Antibody replacements at the loops of a MIP18 family-like domain

A tyrosine stands out from a proline-rich loop of this target, a MIP18 family-like domain-containing protein from unclassified Chloroflexota, whose sequence here may represent a single domain. An antibody Fv was modelled against that loop and its surroundings. All structures and binding outcomes below were computed predictions, and none was measured in an experiment.

Target sequence: MAEDTTPIVSDAEKQEKVLNALQAVLDPEIGLSVIDLDLIREVVFANEEAEVKMVLTTPFCPYGPMLINQIQSVSEQAAEMPVKVTVLPDKWEAPPWLR

Starting Fv: VH: QITLKESGPTLVKPTQTLTLTCTFSGFSLSLELGSASWIRQPPGKALEWLASILRADLKFYNPSLKSRLTVTKDTSKNQVVLTMTNMDPVDTATYYCARHFLEPTEYWGQGTLVTVSS VL: DIQMTQSPSSLSTSVGDRVTITCRASQDISSWLAWYQQKPGKAPKLLIYDATSLLSGVASRFSGSGSGTDFTFTISSLQPEDVATYFCQQYYTTHWTFGQGTKLEIK

Numbering runs sequentially along each chain, without an antibody scheme. Binder residues are marked VH or VL, and all other numbered residues belong to the target.

In the starting model, that tyrosine, Tyr63, formed hydrogen bonds with VH Ser37 and VH Ser52. VL aromatics covered the neighbouring Pro59, Phe60 and Pro62, while VH also reached a second loop, from Pro28 to Gly31. A script chose the replacements, and each trial was built on the running best, initially this Fv.

Trial 1. Alanine in place of VH Ser52, tyrosine in place of VH Leu102 and isoleucine in place of VL Thr94 greatly reduced predicted binding. The original residues had hydrogen-bonded to Tyr63, rested against Trp92 and touched Met66, respectively. Alanine lacks the hydroxyl for that bond, but the variant could not be placed reliably, leaving the cause unresolved.

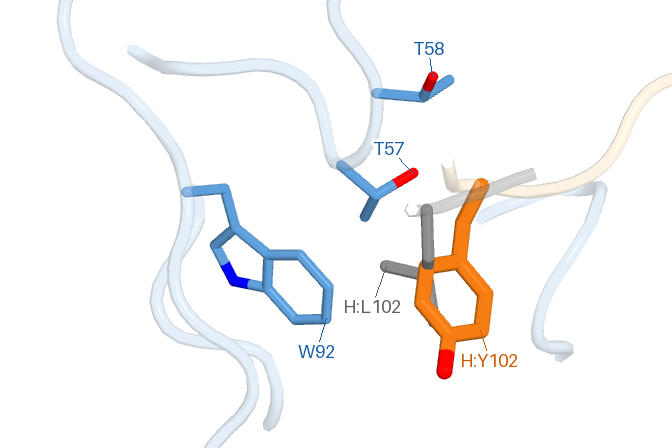
Tyrosine (new, orange) in place of VH Leu102 (old, gray), with target Thr57, Thr58 and Trp92 in blue. The close-ups each come from a single predicted structure, whose polar contacts are dashed; only those that persist from model to model count as bonds in the text.

Trial 2. With proline in place of VH Phe101, serine in place of VH Thr105 and lysine in place of VL Tyr92, the design underperformed in silico. None of these positions had much direct contact before or after. Elsewhere, hydrogen bonds from the VH Ser35 backbone to Glu29 and from VH Arg55 to Pro28 disappeared, suggesting an indirect shift, perhaps because proline constrained CDR-H3.

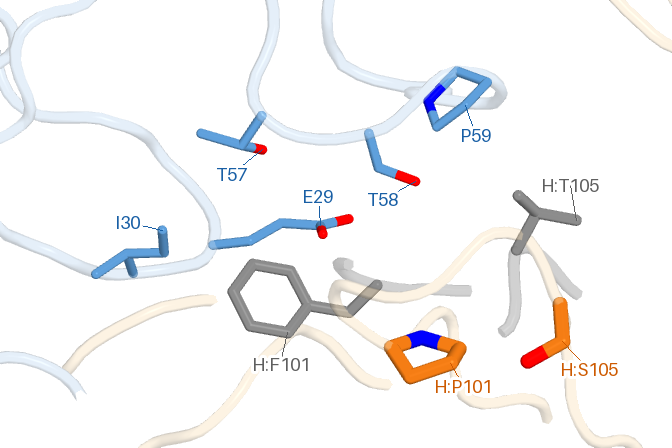
Proline in place of VH Phe101 and serine in place of VH Thr105, with target Glu29, Ile30 and Thr58.

Trial 3. Valine in place of VH Leu33, leucine in place of VH Gly34 and glutamine in place of VH Leu58 reduced predicted binding. Glutamine gave up the leucine's contact with Pro28, and Glu29 lost packing against VH Ser35 and VH Leu54 as well as its bond to the serine's backbone. Replacing a flexible glycine may have disturbed CDR-H1, though that change was not isolated.

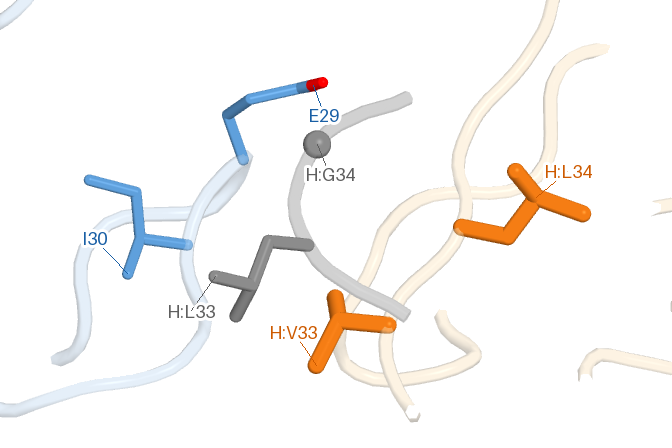
Valine in place of VH Leu33 and leucine in place of VH Gly34, with target Glu29 and Ile30 and the old binder overlaid on the new pose.

Trial 4. Phenylalanine in place of VH Leu54, on its own, underperformed by a wide margin in silico. Leucine had nestled among Pro28, Glu29 and Tyr63, bridging the two target loops. No dependable complex emerged with phenylalanine, whose rigid ring was probably too large for that space.

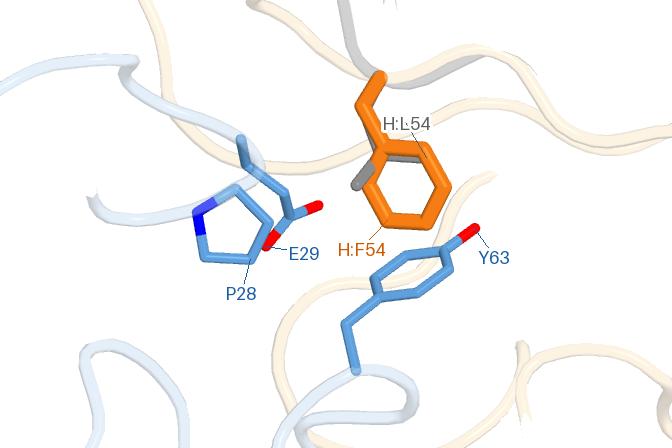
Phenylalanine in place of VH Leu54, overlaid on the earlier pose with target Pro28, Glu29 and Tyr63.

Trial 5. This trial put phenylalanine in place of both VH Leu33 and VL Tyr49, histidine in place of VH Leu58 and aspartate in place of VH Leu102. Predicted binding was reduced. VH Phe33 settled against Ile30 and Leu98, and VL Phe49 still covered Pro59 and Phe60. However, the polar replacements surrendered leucine contacts with Pro28 and Trp92, and Glu29 was less closely held. These losses apparently outweighed the new packing.

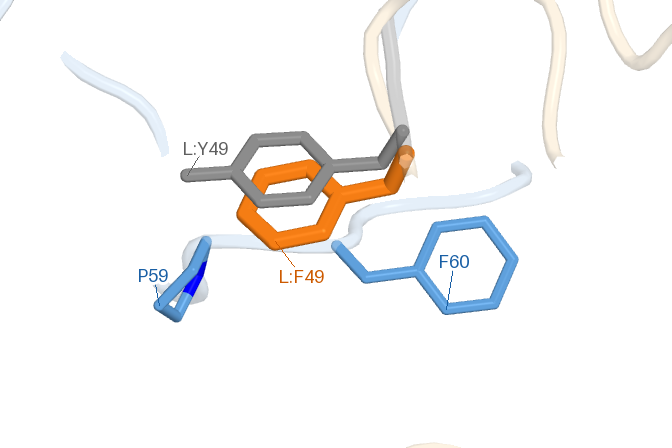
Phenylalanine in place of VL Tyr49, with target Pro59 and Phe60.

Trial 6. Alanine in place of VH Arg55, glutamate in place of VH Leu58, histidine in place of VH Phe60 and phenylalanine in place of VL Tyr49 improved predicted binding, and all entered the running best. Arginine had bonded to the Pro28 backbone and touched Gly31. Alanine made a backbone-to-backbone hydrogen bond with Pro28 and lay against Glu29 and Ile30, so its small size may have let the loops meet more closely. The other replacements kept or loosened their contacts, but no single change could be credited.

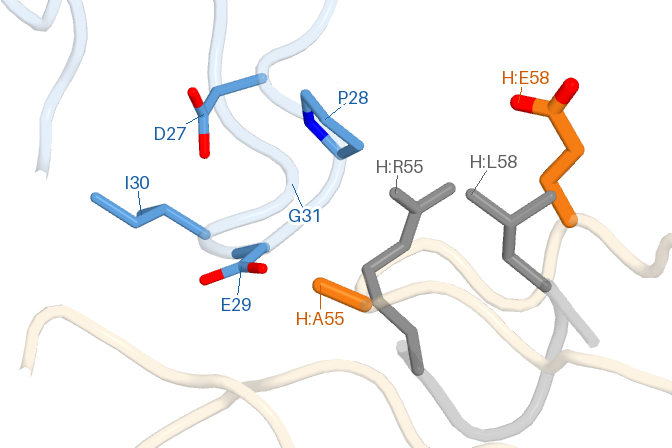
Alanine in place of VH Arg55 and glutamate in place of VH Leu58, with target Asp27 through Gly31.

Trial 7. A variant with valine in place of VH Glu106, serine in place of VL Thr52 and methionine in place of VL Tyr92 outperformed the running best in silico and succeeded it. Valine met Phe60 as glutamate had, plausibly giving that hydrophobic ring a better neighbour than a charged group. VL Ser52 stayed clear of the target and VL Met92 only grazed Pro65, like their predecessors, while VL Tyr91 gained packing against Pro65.

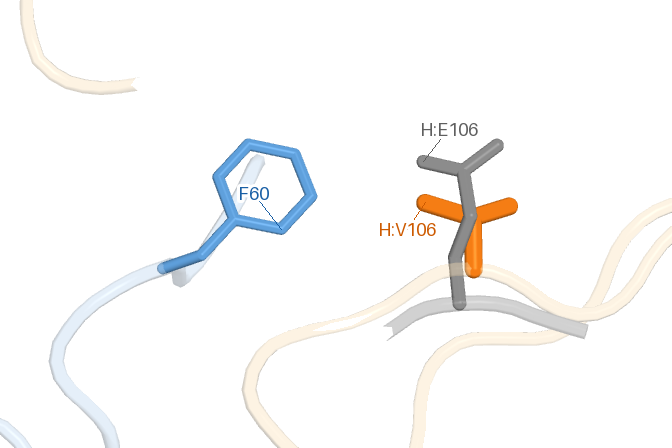
Valine in place of VH Glu106, with target Phe60.

Trial 8. Isoleucine in place of both VH Phe101 and VH Leu102, with arginine in place of VL Trp96, sharply reduced predicted binding. In the running best, VH Phe101 had touched Glu29, the VH Leu102 backbone had bonded to Glu29 and Thr58, and the tryptophan had covered Pro62 and Tyr63. The variant had no trustworthy placement. A charge beside those rings, or branching near the CDR-H3 backbone, could have been responsible.

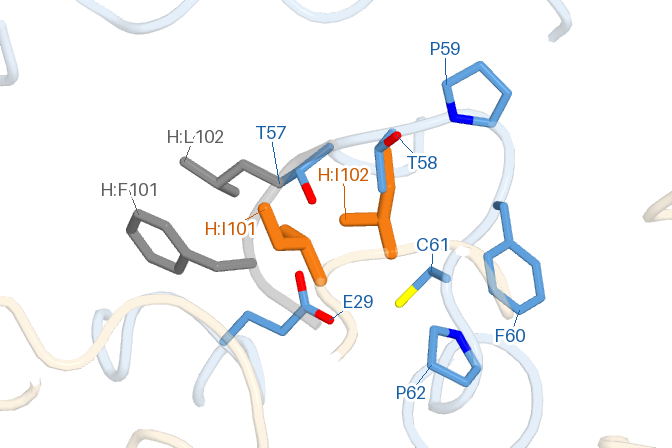
Isoleucine in place of VH Phe101 and VH Leu102, overlaid on the earlier pose with target Glu29 and Thr57 through Pro62.

Trial 9. Tryptophan in place of VH Ala55, phenylalanine in place of VH His60, aspartate in place of VH Glu103 and leucine in place of VL Trp96 together underperformed in silico. VH Trp55 spread from Glu29 to Gly31 but lacked the backbone bond to Pro28. VL Leu96 fell short of Pro62 and Tyr63, whose hydrogen bonding moved from VH Ser37 and VH Ser52 to VH Ser35. Renewed packing of VH Phe60 against Met66 evidently did not compensate.

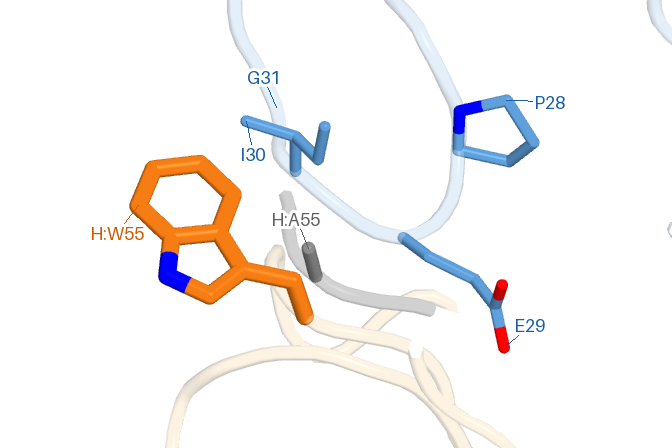
Tryptophan in place of VH Ala55, with target Pro28 through Gly31.

Trial 10. With glycine in place of VH Leu54, aspartate in place of VH Glu103 and tyrosine in place of VL Met92, predicted binding was greatly reduced. No convincing arrangement was found. The latter two positions had only brushed the target, whereas leucine had filled the space among Pro28, Tyr63 and Met66. Emptying that space was the likeliest cause.

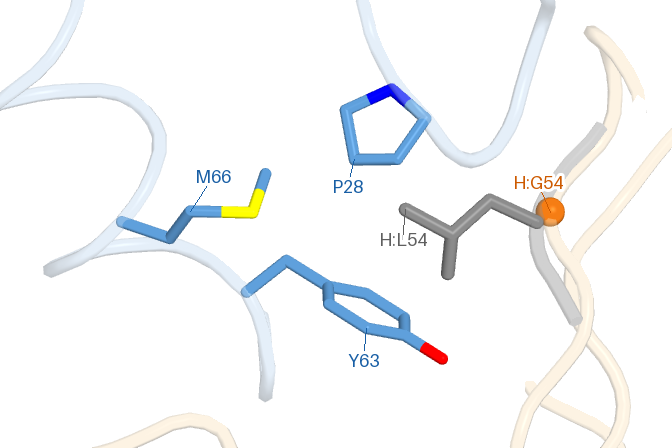
Glycine in place of VH Leu54, with target Pro28, Tyr63 and Met66.

Trial 11. Lysine in place of VH Glu103, isoleucine in place of VL Phe49 and leucine in place of VL Met92 underperformed severely in silico. The replacements reversed a charge near Thr58 and Phe60, removed a flat ring from Pro59 and Phe60, and altered a marginal neighbour of Pro65. The resulting complex was too uncertain to show which mattered.

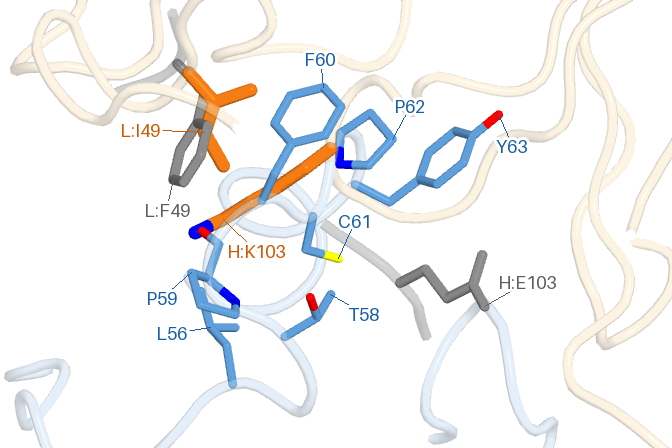
Lysine in place of VH Glu103 and isoleucine in place of VL Phe49, overlaid on the earlier pose with target Thr58, Pro59 and Phe60.

Trial 12. Valine in place of VL Phe49, tryptophan in place of VL Tyr91 and methionine in place of VL Thr94 reduced predicted binding. Tryptophan preserved the tyrosine's packing and added a bond to the Cys61 backbone, while methionine reached Tyr63 as well as Met66. Valine lost Pro59, which may have been costly, but the contacts did not clearly explain the result.

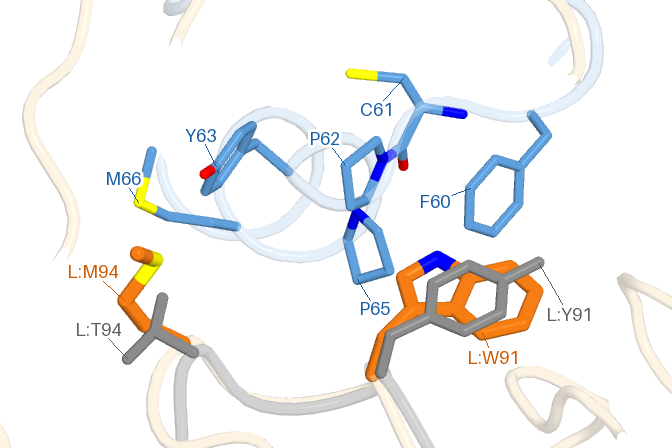
Tryptophan in place of VL Tyr91 and methionine in place of VL Thr94, with target Phe60 through Tyr63, Pro65 and Met66.

Trial 13. This trial combined phenylalanine in place of VH Leu54, aspartate in place of VH Glu58, tyrosine in place of VL Trp32 and arginine in place of VL Tyr91. It fell far behind the running best in silico, with no reliable pose. The old VL rings had together covered Phe60, Pro62, Pro65 and Ile68, a nonpolar surface unlikely to welcome arginine. VH Phe54 had also been damaging alone in trial 4 and might have sufficed here.

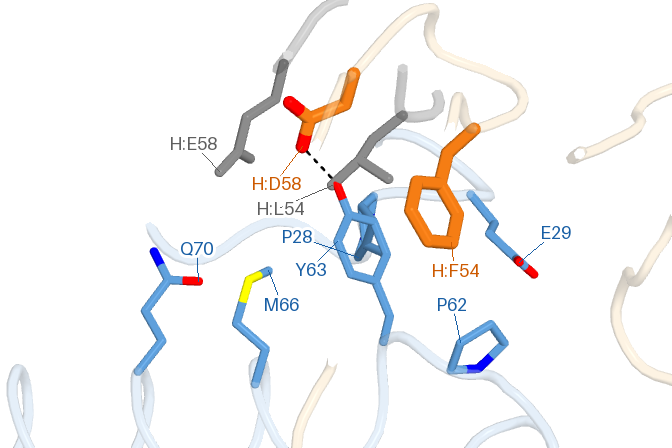
Phenylalanine in place of VH Leu54 and aspartate in place of VH Glu58, with target Pro28, Tyr63, Met66 and Gln70.

Trial 14. Glutamate in place of VH Ser35, aspartate in place of VH Ala36, glycine in place of VH Glu58 and asparagine in place of VL Tyr91 reduced predicted binding steeply. The variant's contacts could not be established. Two acids had replaced small residues near Tyr63, where they might have repelled Glu29, and the ring covering Phe60, Pro62 and Pro65 was gone.

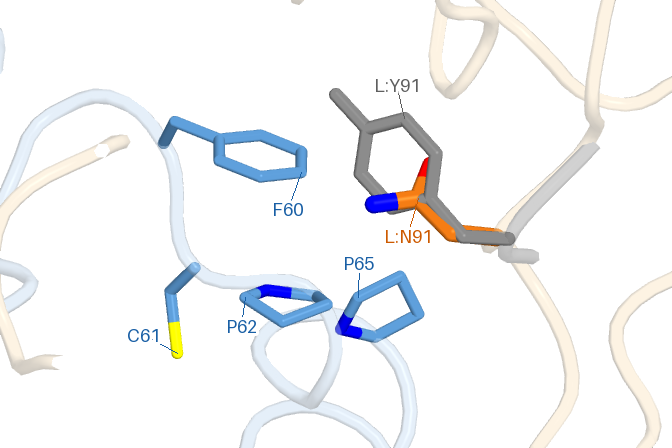
Asparagine in place of VL Tyr91, overlaid on the earlier pose with target Phe60, Cys61, Pro62 and Pro65.

Trial 15. Asparagine in place of VL Tyr91, now alone, greatly underperformed in silico. It formed a hydrogen bond to the Pro62 backbone but gave up the tyrosine's packing against Phe60, Pro62 and Pro65. This suggested that broad nonpolar coverage was worth much more here than an added polar bond.

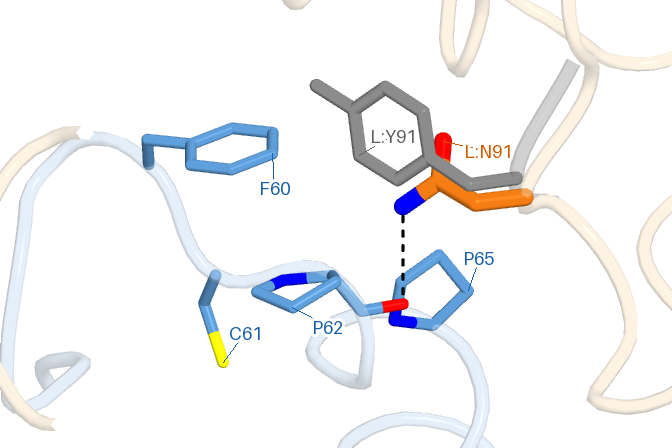
Asparagine in place of VL Tyr91, with target Phe60, Cys61, Pro62 and Pro65.

Trial 16. Tyrosine in place of VH Leu33 improved predicted binding and was carried forward. Leucine had made no lasting contact in the running best, whereas tyrosine reached Ile30 and Leu98. The VH Ser35 backbone regained its bond to Glu29, although VH Ser37 lost its bond to Tyr63 and VL Tyr91 its packing against Pro65. The ring's reach probably helped. Phenylalanine had met the same patch in trial 5, where accompanying replacements may have masked a benefit.

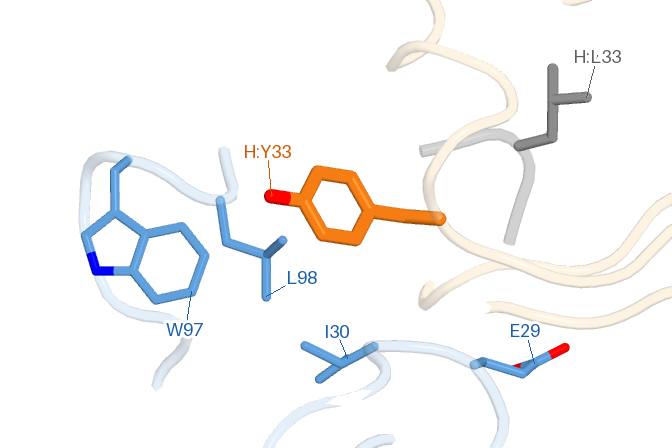
Tyrosine in place of VH Leu33, with target Glu29, Ile30, Trp97 and Leu98.

Trial 17. With glycine in place of VH Tyr33, glutamine in place of VH Phe101 and tyrosine in place of VL Phe49, the design underperformed in silico. Both VH positions let go of Ile30 and Leu98, and Glu29 lost bonds to VH His100 and the VH Ser35 backbone. VL Tyr49 still covered Pro59 and Phe60, so the missing VH rings were the more plausible cause.

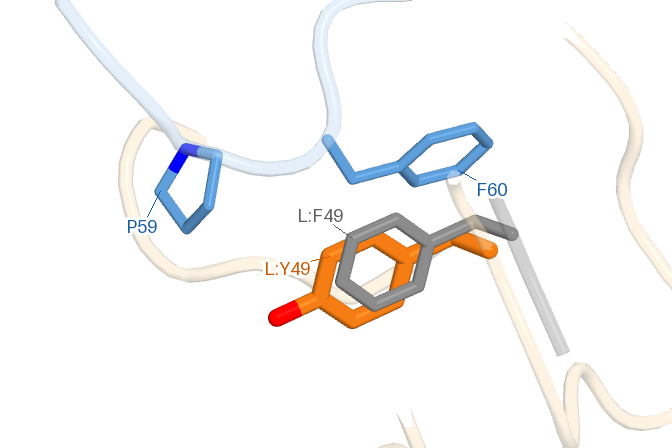
Tyrosine in place of VL Phe49, with target Pro59 and Phe60.

The overall best was the design from trial 16, which far outperformed the starting Fv in silico. It carried VH Tyr33, VH Ala55, VH Glu58, VH His60 and VH Val106, together with VL Phe49, VL Ser52 and VL Met92, and its interface was predicted with confidence.

Final Fv: VH: QITLKESGPTLVKPTQTLTLTCTFSGFSLSLEYGSASWIRQPPGKALEWLASILAADEKHYNPSLKSRLTVTKDTSKNQVVLTMTNMDPVDTATYYCARHFLEPTVYWGQGTLVTVSS VL: DIQMTQSPSSLSTSVGDRVTITCRASQDISSWLAWYQQKPGKAPKLLIFDASSLLSGVASRFSGSGSGTDFTFTISSLQPEDVATYFCQQYMTTHWTFGQGTKLEIK

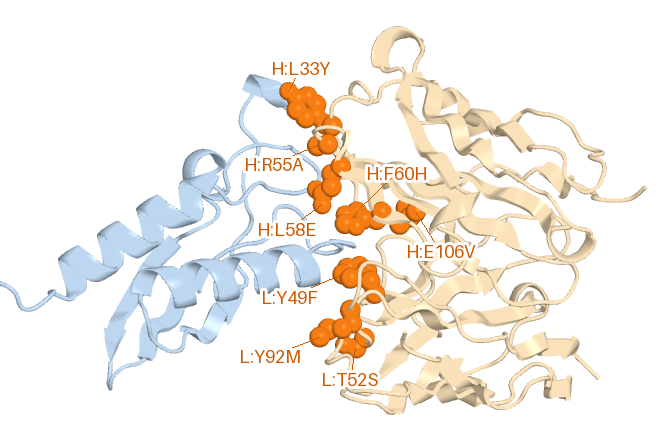
The whole final complex, with the target pale blue, the binder pale orange and side chains that differ from the start as orange spheres.

The predictions favored aromatic cover over the target's stretch from Pro59 to Tyr63, supplied by VL Phe49, VL Trp96 and, most clearly, VL Tyr91. They also favored a medium aliphatic side chain, VH Leu54, between Pro28 and Tyr63, and a ring, VH Tyr33, alongside VH Phe101 over Ile30 and Leu98. Hydrogen bonds complemented this packing, with VH Ser35 and VH His100 holding Glu29 and VH Ser52 holding Tyr63. Small VH Ala55 beside Pro28 and nonpolar VH Val106 beside Phe60 appeared suitable, although each arrived with other replacements.

The predictions argued against a ring or a gap in place of VH Leu54, against trading interface aromatics for smaller or charged residues, and, less directly, against changes that loosened the hold on Glu29.